Student: The target is the HicA toxin of a toxin-antitoxin system from Acidobacteriaceae: MKVPRSVNGIDFANHLIRRWHFVELRQTGSHIIVRTETPSRRTLSIPAHKPLRSGTFQDLLDDVAHHKGLSREDVLRDL

The starting nanobody, numbered sequentially along its chain, is: EVQLVESGGGLVQAGGSLRLSCAASGFTVSDVAMTWYRQAPGKEREWVAAIYPIGATNYADSVKGRFTISRDNSKNTVYLQMNSLKPEDTAVYYCNVPLVDSDGRYGNYWGQGTQVTVSS

Here is the predicted structure of the unmutated complex.
Amino acid sequence: MKVPRSVNGIDFANHLIRRWHFVELRQTGSHIIVRTETPSRRTLSIPAHKPLRSGTFQDLLDDVAHHKGLSREDVLRDL
Amino acid sequence: EVQLVESGGGLVQAGGSLRLSCAASGFTVSDVAMTWYRQAPGKEREWVAAIYPIGATNYADSVKGRFTISRDNSKNTVYLQMNSLKPEDTAVYYCNVPLVDSDGRYGNYWGQGTQVTVSS
Repeated sequence: MKVPRSVNGIDFANHLIRRWHFVELRQTGSHIIVRTETPSRRTLSIPAHKPLRSGTFQDLLDDVAHHKGLSREDVLRDL
Repeated sequence: EVQLVESGGGLVQAGGSLRLSCAASGFTVSDVAMTWYRQAPGKEREWVAAIYPIGATNYADSVKGRFTISRDNSKNTVYLQMNSLKPEDTAVYYCNVPLVDSDGRYGNYWGQGTQVTVSS
């Protein structure tokens, strides 16, 4: 099992936008709302914490990895 | 300035093939996720195919096995090879890229589109 990275919420959201085809729907003061159509529609709410709490980051990462059919490592590549 | 220019559309009989091109400028296609969408008359725009920086691809179920997305990094261009075309593939095809610039500013960019018409 790989040791989880510590990442800021905004940086994780921007990573998903750039590398995994998430579009930004809205940014509130506390959350960034992103959505992907690939391979099917899914919306995430990413807390804008600096950094994300470890449990929250792991849940979001698992969500994206399972949705895209990728490993956690692939999702995080070049972050 | 970010620009996306689609080309390669046309009229083709069912069972035929076309290759669409999306020439990009203002960013490097291999650094970001690139996609194709399509919009048929009276319908919402729908996702068709994606290629990610690592080279992984995804396809909508309706086009799996018939369409292939690829890129040529030396030309900063993304392609959609469309085989075994059906009348229901008739649509305007758009390439799309969501980007975050160095200032952290989000933008979602679309080309002007290229018409594909498949006759029975």

Tutor: All structures and binding effects here are computed, and would need experiments to confirm them.

Student: What happens when the binder's CDR2 takes proline 53 to tyrosine and asparagine 58 to isoleucine?

Tutor: Predicted binding is improved, and this becomes the incumbent. Pro53 rested against the target's Arg19. Tyr53 also reaches Trp20 and Arg77, and hydrogen bonds to Asp78 and the Arg77 backbone, which suits a long ring with a polar tip. Ile58 packs against the target's Thr38 and Pro39, which Asn58 only grazed. This step cannot separate their contributions.

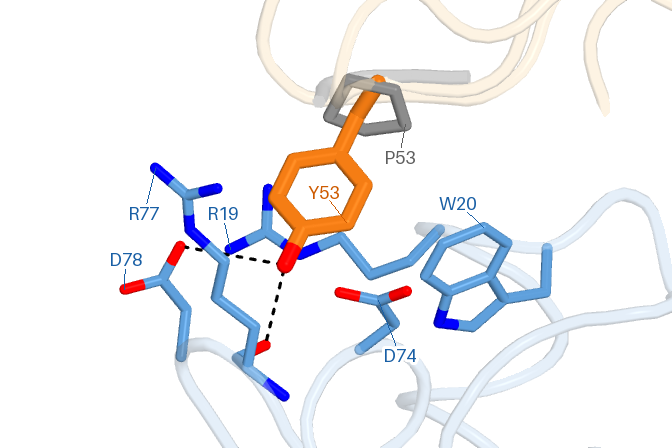
Proline 53 to tyrosine near the target's Arg19, Trp20, Arg77 and Asp78, with the old side chain gray, the new one orange and target residues blue. Only one of the repeated predictions is pictured each time, with dashes for its possible hydrogen bonds; only those that persist from model to model count as bonds in the text.

Student: What about proline 98 to arginine with valine 100 to alanine, in CDR3?

Tutor: Predicted affinity is much lower. Pro98 lay against the target's Val23, and Val100 against Asn14, Ile17 and Arg18. The variant has no reliable pose, so I can only infer that adding a long charged chain, trimming a hydrophobic one, or both, spoils the fit.

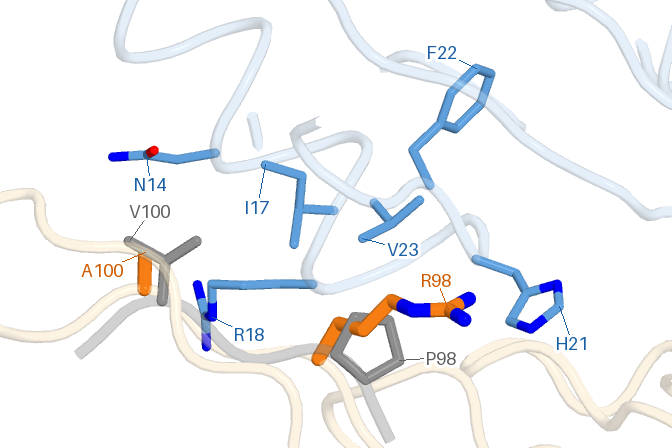
Proline 98 to arginine and valine 100 to alanine, with the target's Asn14, Ile17, Arg18 and Val23.

Student: And leucine 99 to asparagine?

Tutor: That is expected to be a far weaker binder, with no dependable placement. Leu99 only brushed the target's Ile17, so its contacts don't explain the loss. It may support the shape of CDR3.

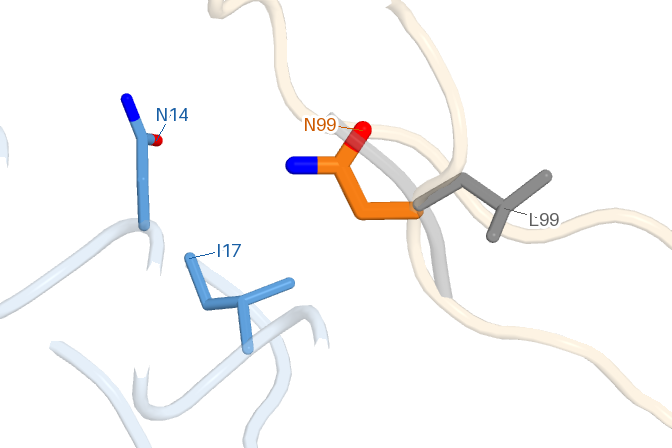
Leucine 99 to asparagine beside the target's Asn14 and Ile17.

Student: Further along that loop, what does aspartate 101 to proline do?

Tutor: Predicted binding is greatly reduced. Asp101 lightly touched the target's Arg18, while Pro101 makes no lasting contact. The binder's Asp31 gains a salt bridge to Arg18, but Val100 loses its backbone hydrogen bond there. Proline restricts the backbone and may bend the loop unfavorably.

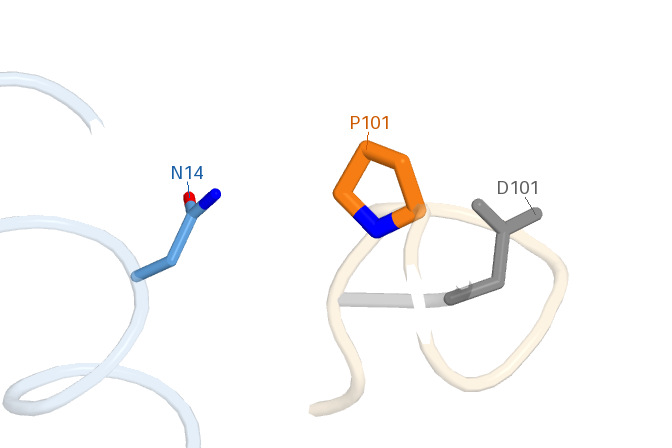
Aspartate 101 to proline, with the target's Asn14.

Student: Suppose CDR2 takes tyrosine 52 to lysine and isoleucine 54 to glutamine.

Tutor: Predicted affinity falls sharply, and no trustworthy pose emerges. Tyr52 packed against the target's Trp20 and His21 and hydrogen bonded to Thr38 and Lys68, while Ile54 touched Trp20 and Arg77. Flexible polar chains probably cover Trp20 poorly, and Lys52 could repel Lys68.

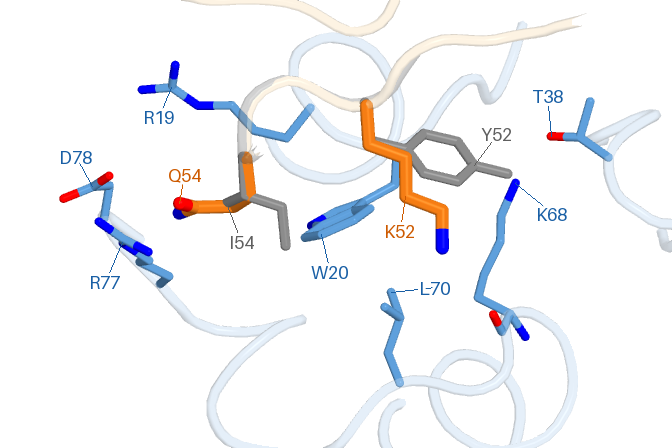
Tyrosine 52 to lysine and isoleucine 54 to glutamine, laid onto the earlier design's pose, with the target's Trp20, Thr38, Lys68 and Arg77.

Student: How does proline 98 to leucine fare?

Tutor: Predicted binding is strongly reduced. Leu98 keeps the contact with the target's Val23 and adds His21. However, the binder's Thr35 loses its hydrogen bond to His21, and framework Trp47 loses its hold on the target's Glu37. The larger side chain may push the surfaces out of register.

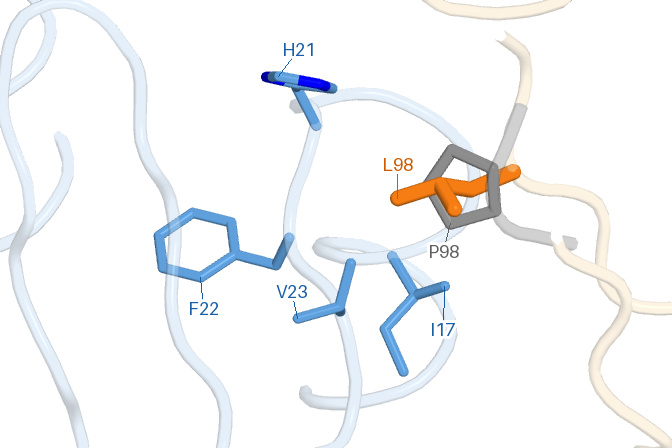
Proline 98 to leucine among the target's Ile17, His21, Phe22 and Val23.

Student: And valine 32 to aspartate, in CDR1, with proline 98 to tryptophan?

Tutor: A much weaker binder is expected, without a credible pose. Val32 only grazed the target's Arg18, and Pro98 met Val23. Tryptophan may crowd a site where leucine already fared badly, though the new charge could also be responsible.

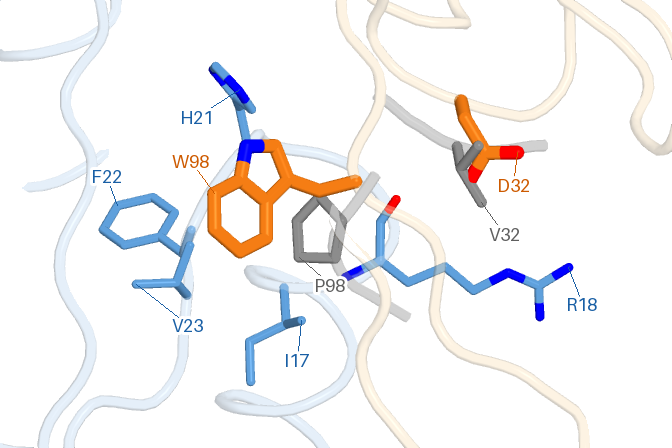
Valine 32 to aspartate and proline 98 to tryptophan, with the target's Arg18, His21 and Val23.

Student: What comes of alanine 33 to isoleucine, threonine 35 to isoleucine and tyrosine 53 to tryptophan?

Tutor: Predicted affinity is far lower, and the placement is uncertain. Ala33 and Thr35 both touched the target's His21, with Thr35 hydrogen bonding to it. The substitutions add bulk there and remove the hydroxyls of both Thr35 and Tyr53. Any of those could matter, and the incumbent stays.

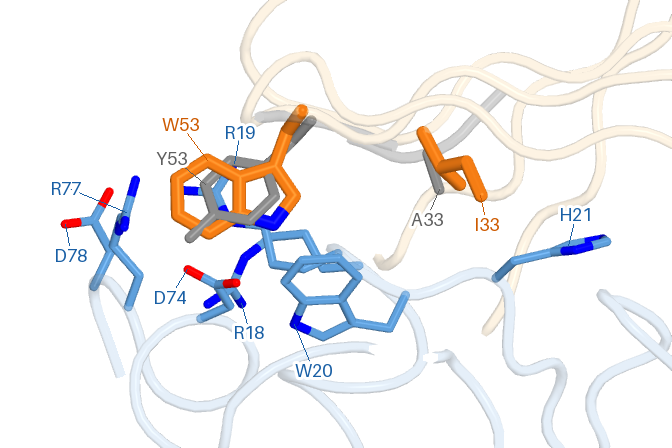
Alanine 33 to isoleucine and tyrosine 53 to tryptophan, with the target's Arg18, Trp20, His21, Arg77 and Asp78.

Student: What about alanine 33 to glycine alone?

Tutor: Predicted binding is greatly improved, making this the new incumbent. Ala33 packed against the target's His21 and formed a backbone hydrogen bond with Arg18, whereas Gly33 hardly touches His21. Yet the binder's Val32 backbone now bonds to His21, Pro98 reaches the target's Phe22, and Tyr106 bonds to Asn14, although Val100 loses contact with Arg18. Removing the methyl group plausibly gives His21 room and lets the loops resettle.

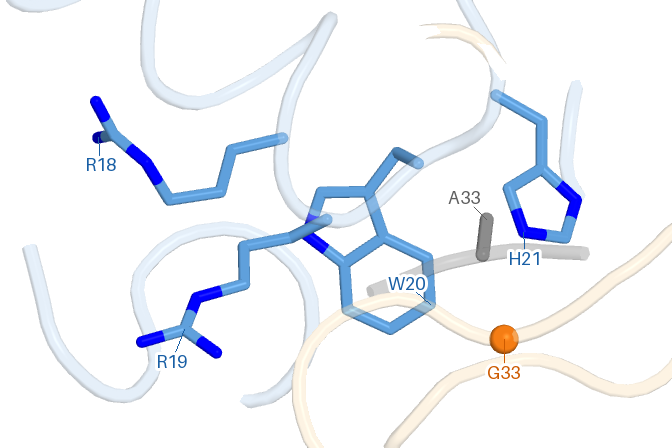
Alanine 33 to glycine beside the target's Arg18, Arg19, Trp20 and His21.

Student: From that incumbent, what does valine 100 to leucine do?

Tutor: Predicted affinity is much lower. Val100 touched the target's Asn14 and Ile17, but Leu100 keeps only Asn14. The new Phe22 contact and the hydrogen bond to Asn14 disappear too. Both side chains are hydrophobic, so valine's compact shape seems to be what suits this helix.

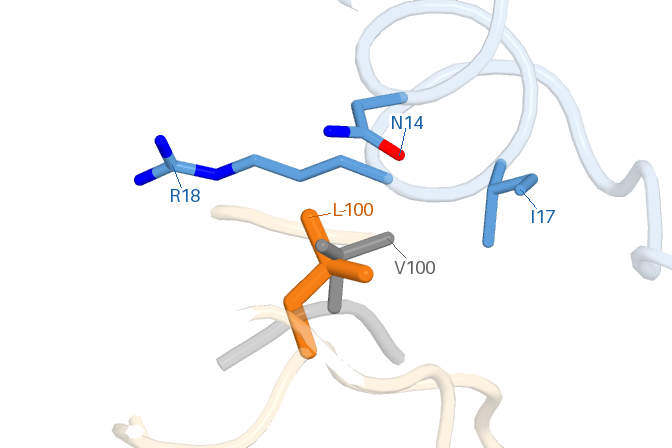
Valine 100 to leucine against the target's Asn14, Ile17 and Arg18.

Student: And reverting tyrosine 53 to proline?

Tutor: The revertant is expected to be a far weaker binder and has no reliable pose. Proline cannot supply the tyrosine's hydrogen bonds to the target's Asp78 and Arg77 backbone. This isolates Tyr53 as important in the incumbent, even though the starting design could dock with proline.

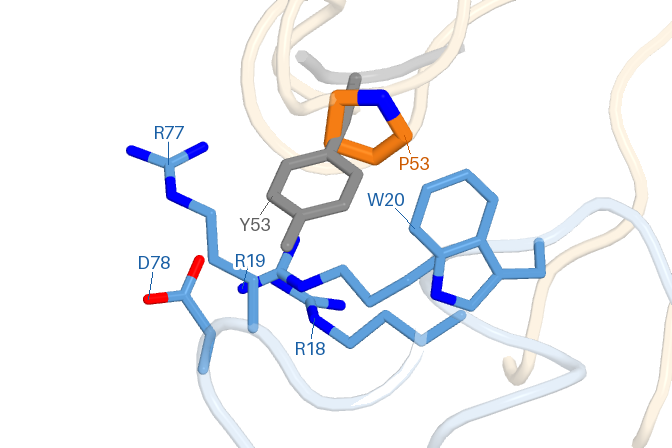
Tyrosine 53 to proline, with the target's Arg19, Trp20, Arg77 and Asp78.

Student: In CDR3, how about tyrosine 106 to arginine?

Tutor: Predicted binding is essentially unchanged, so the incumbent stays. Like Tyr106, Arg106 hydrogen bonds to the target's Asn14 and packs against Ile17 and Glu24. It adds a salt bridge to Glu24, a hydrogen bond to Gln27 and contact with Ile32. Meanwhile the binder's Tyr52 loses its bonds to Thr38 and Lys68, which may cancel the gains.

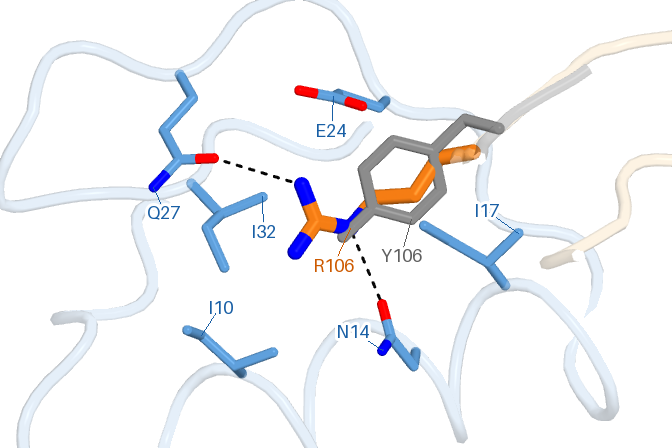
Tyrosine 106 to arginine among the target's Asn14, Ile17, Glu24, Gln27 and Ile32.

Student: What follows from isoleucine 51 to valine, tyrosine 53 to arginine and proline 98 to isoleucine?

Tutor: Predicted binding is severely reduced, leaving no convincing pose. Ile51 only skimmed the target's His21, but Pro98 fitted against His21, Phe22 and Val23, and Tyr53 bonded to Arg77 and Asp78. Replacing either of those two alone was costly, so they are the likelier causes.

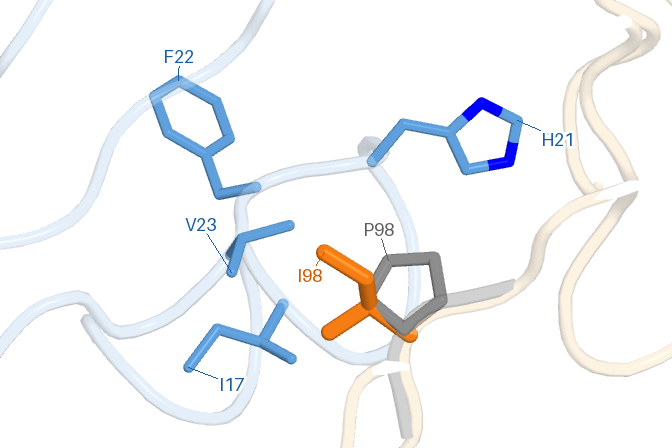
Proline 98 to isoleucine, laid onto the earlier design's pose, with the target's Ile17, His21, Phe22 and Val23.

Student: And aspartate 31 to tyrosine, in CDR1?

Tutor: Predicted affinity is about the same, and the substitution is not kept. Both residues hydrogen bond to the target's Arg19 through their backbone, which probably explains the tolerance. The binder's Val100 regains contact with Arg18, without evident benefit.

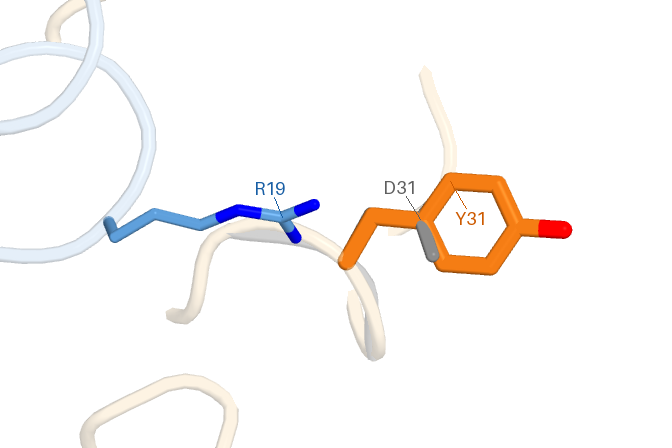
Aspartate 31 to tyrosine next to the target's Arg19.

Student: Consider glycine 33 to aspartate, tyrosine 52 to phenylalanine and asparagine 108 to leucine.

Tutor: That is expected to be a much weaker binder, and it cannot be placed with confidence. Asp33 would add bulk and charge near the target's His21, while Phe52 lacks the hydroxyl for bonding to Thr38 and Lys68. Asn108 had touched the target's Val23. No single cause can be picked out.

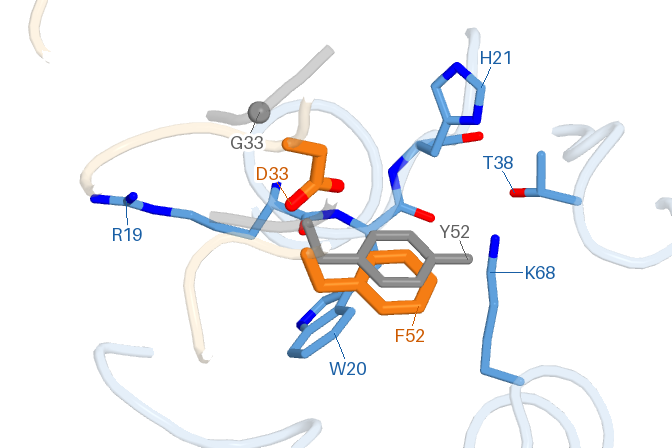
Glycine 33 to aspartate and tyrosine 52 to phenylalanine, with the target's Trp20, His21, Thr38 and Lys68.

Student: What about valine 29 to isoleucine, aspartate 31 to leucine and isoleucine 58 to histidine?

Tutor: Predicted affinity is higher, and all three enter the incumbent. Position 29 makes no stable target contact either way, and Leu31 keeps the backbone bond to Arg19. Ile58 had only grazed the target's Pro39, whereas His58 packs against Pro39 and Lys68 and hydrogen bonds to the Lys68 backbone. Elsewhere, the binder's Ile51 and Val100 gain backbone bonds to His21 and Arg18, while Tyr106 leaves Asn14. The polar ring of His58 is a plausible contributor, but it is not tested alone.

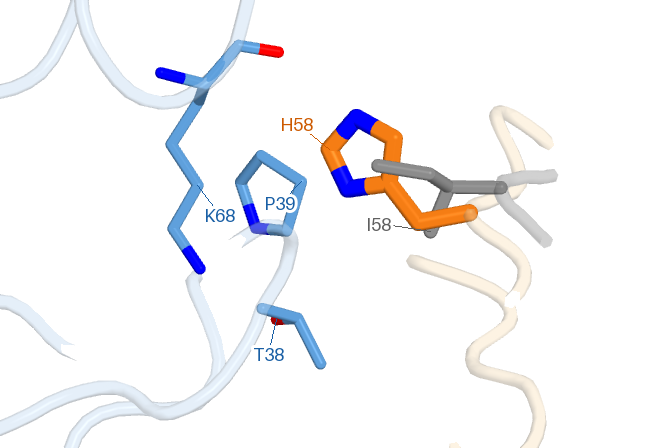
Isoleucine 58 to histidine beside the target's Thr38, Pro39 and Lys68.

Student: How does that design take valine 32 to tyrosine, glycine 33 to leucine and tyrosine 106 to isoleucine?

Tutor: Predicted binding is heavily reduced, with no settled pose. Larger residues at 32 and 33 may crowd the target's His21, to which the Val32 backbone bonded. Ile106 also lacks the reach and hydroxyl of Tyr106, which lay across the target's Ile17, Val23 and Glu24.

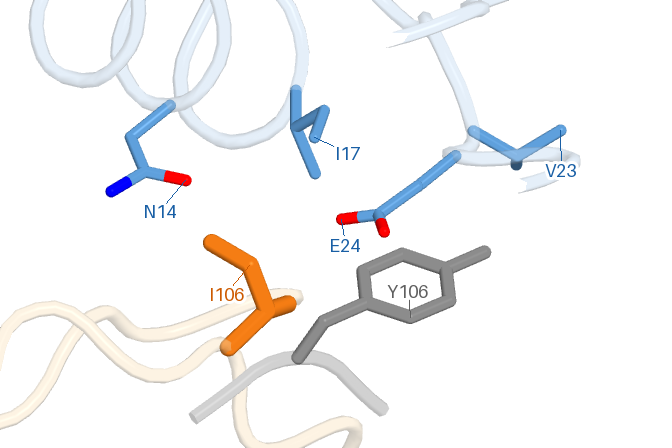
Tyrosine 106 to isoleucine, with the target's Asn14, Ile17, Val23 and Glu24.

Student: And valine 32 to leucine, glycine 33 to leucine and tyrosine 53 to glutamine?

Tutor: Once more a far weaker binder is expected, with no reliable placement. Leu33 may again obstruct the target's His21, and Gln53 gives up the ring that lay against Arg19 and Trp20. Their effects cannot be separated from that of Leu32, and the incumbent holds.

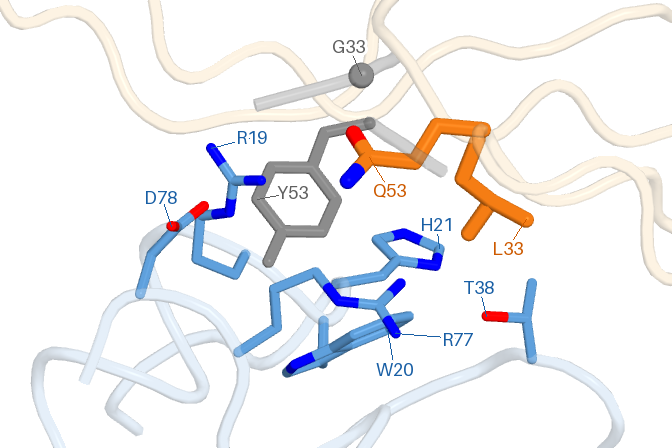
Glycine 33 to leucine and tyrosine 53 to glutamine, with the target's Arg19, Trp20, His21, Arg77 and Asp78.

Student: Which design is best overall?

Tutor: The incumbent carrying Ile29, Leu31, Gly33, Tyr53 and His58. Its predicted affinity is much higher than the starting design's, and its interface is modelled with confidence: EVQLVESGGGLVQAGGSLRLSCAASGFTISLVGMTWYRQAPGKEREWVAAIYYIGATHYADSVKGRFTISRDNSKNTVYLQMNSLKPEDTAVYYCNVPLVDSDGRYGNYWGQGTQVTVSS

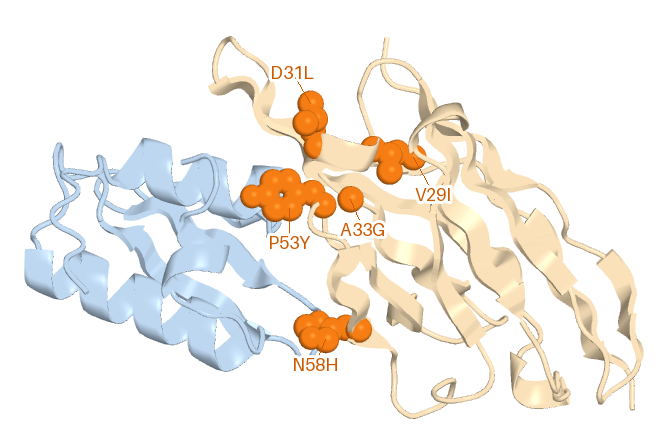
The final complex, with the target pale blue, the binder pale orange and side chains that differ from the start as orange spheres.

Student: So what does this target want from a binder?

Tutor: The predictions favor room around the target's His21, with glycine at binder position 33 and hydrogen bonds from Thr35 and the backbones of Val32 and Ile51. In CDR2 they favor Tyr52 and Tyr53, whose rings meet Trp20 and whose polar tips can reach Thr38, Lys68 and Asp78. Hydrophobic Ile54 adds cover over Trp20, while Trp47 and His58 flank the target's Pro39.

In CDR3 they favor compact Pro98 and Val100 against the target's Val23 and Ile17, with Leu99 retained. Position 106 accepts tyrosine or arginine near the target's Glu24, and position 31 tolerates varied side chains.

They argue against bulk at 33, 98 or 100, proline at 101, and giving up the CDR2 tyrosines, though the evidence for Tyr52, Ile54 and Thr35 comes only from combined substitutions.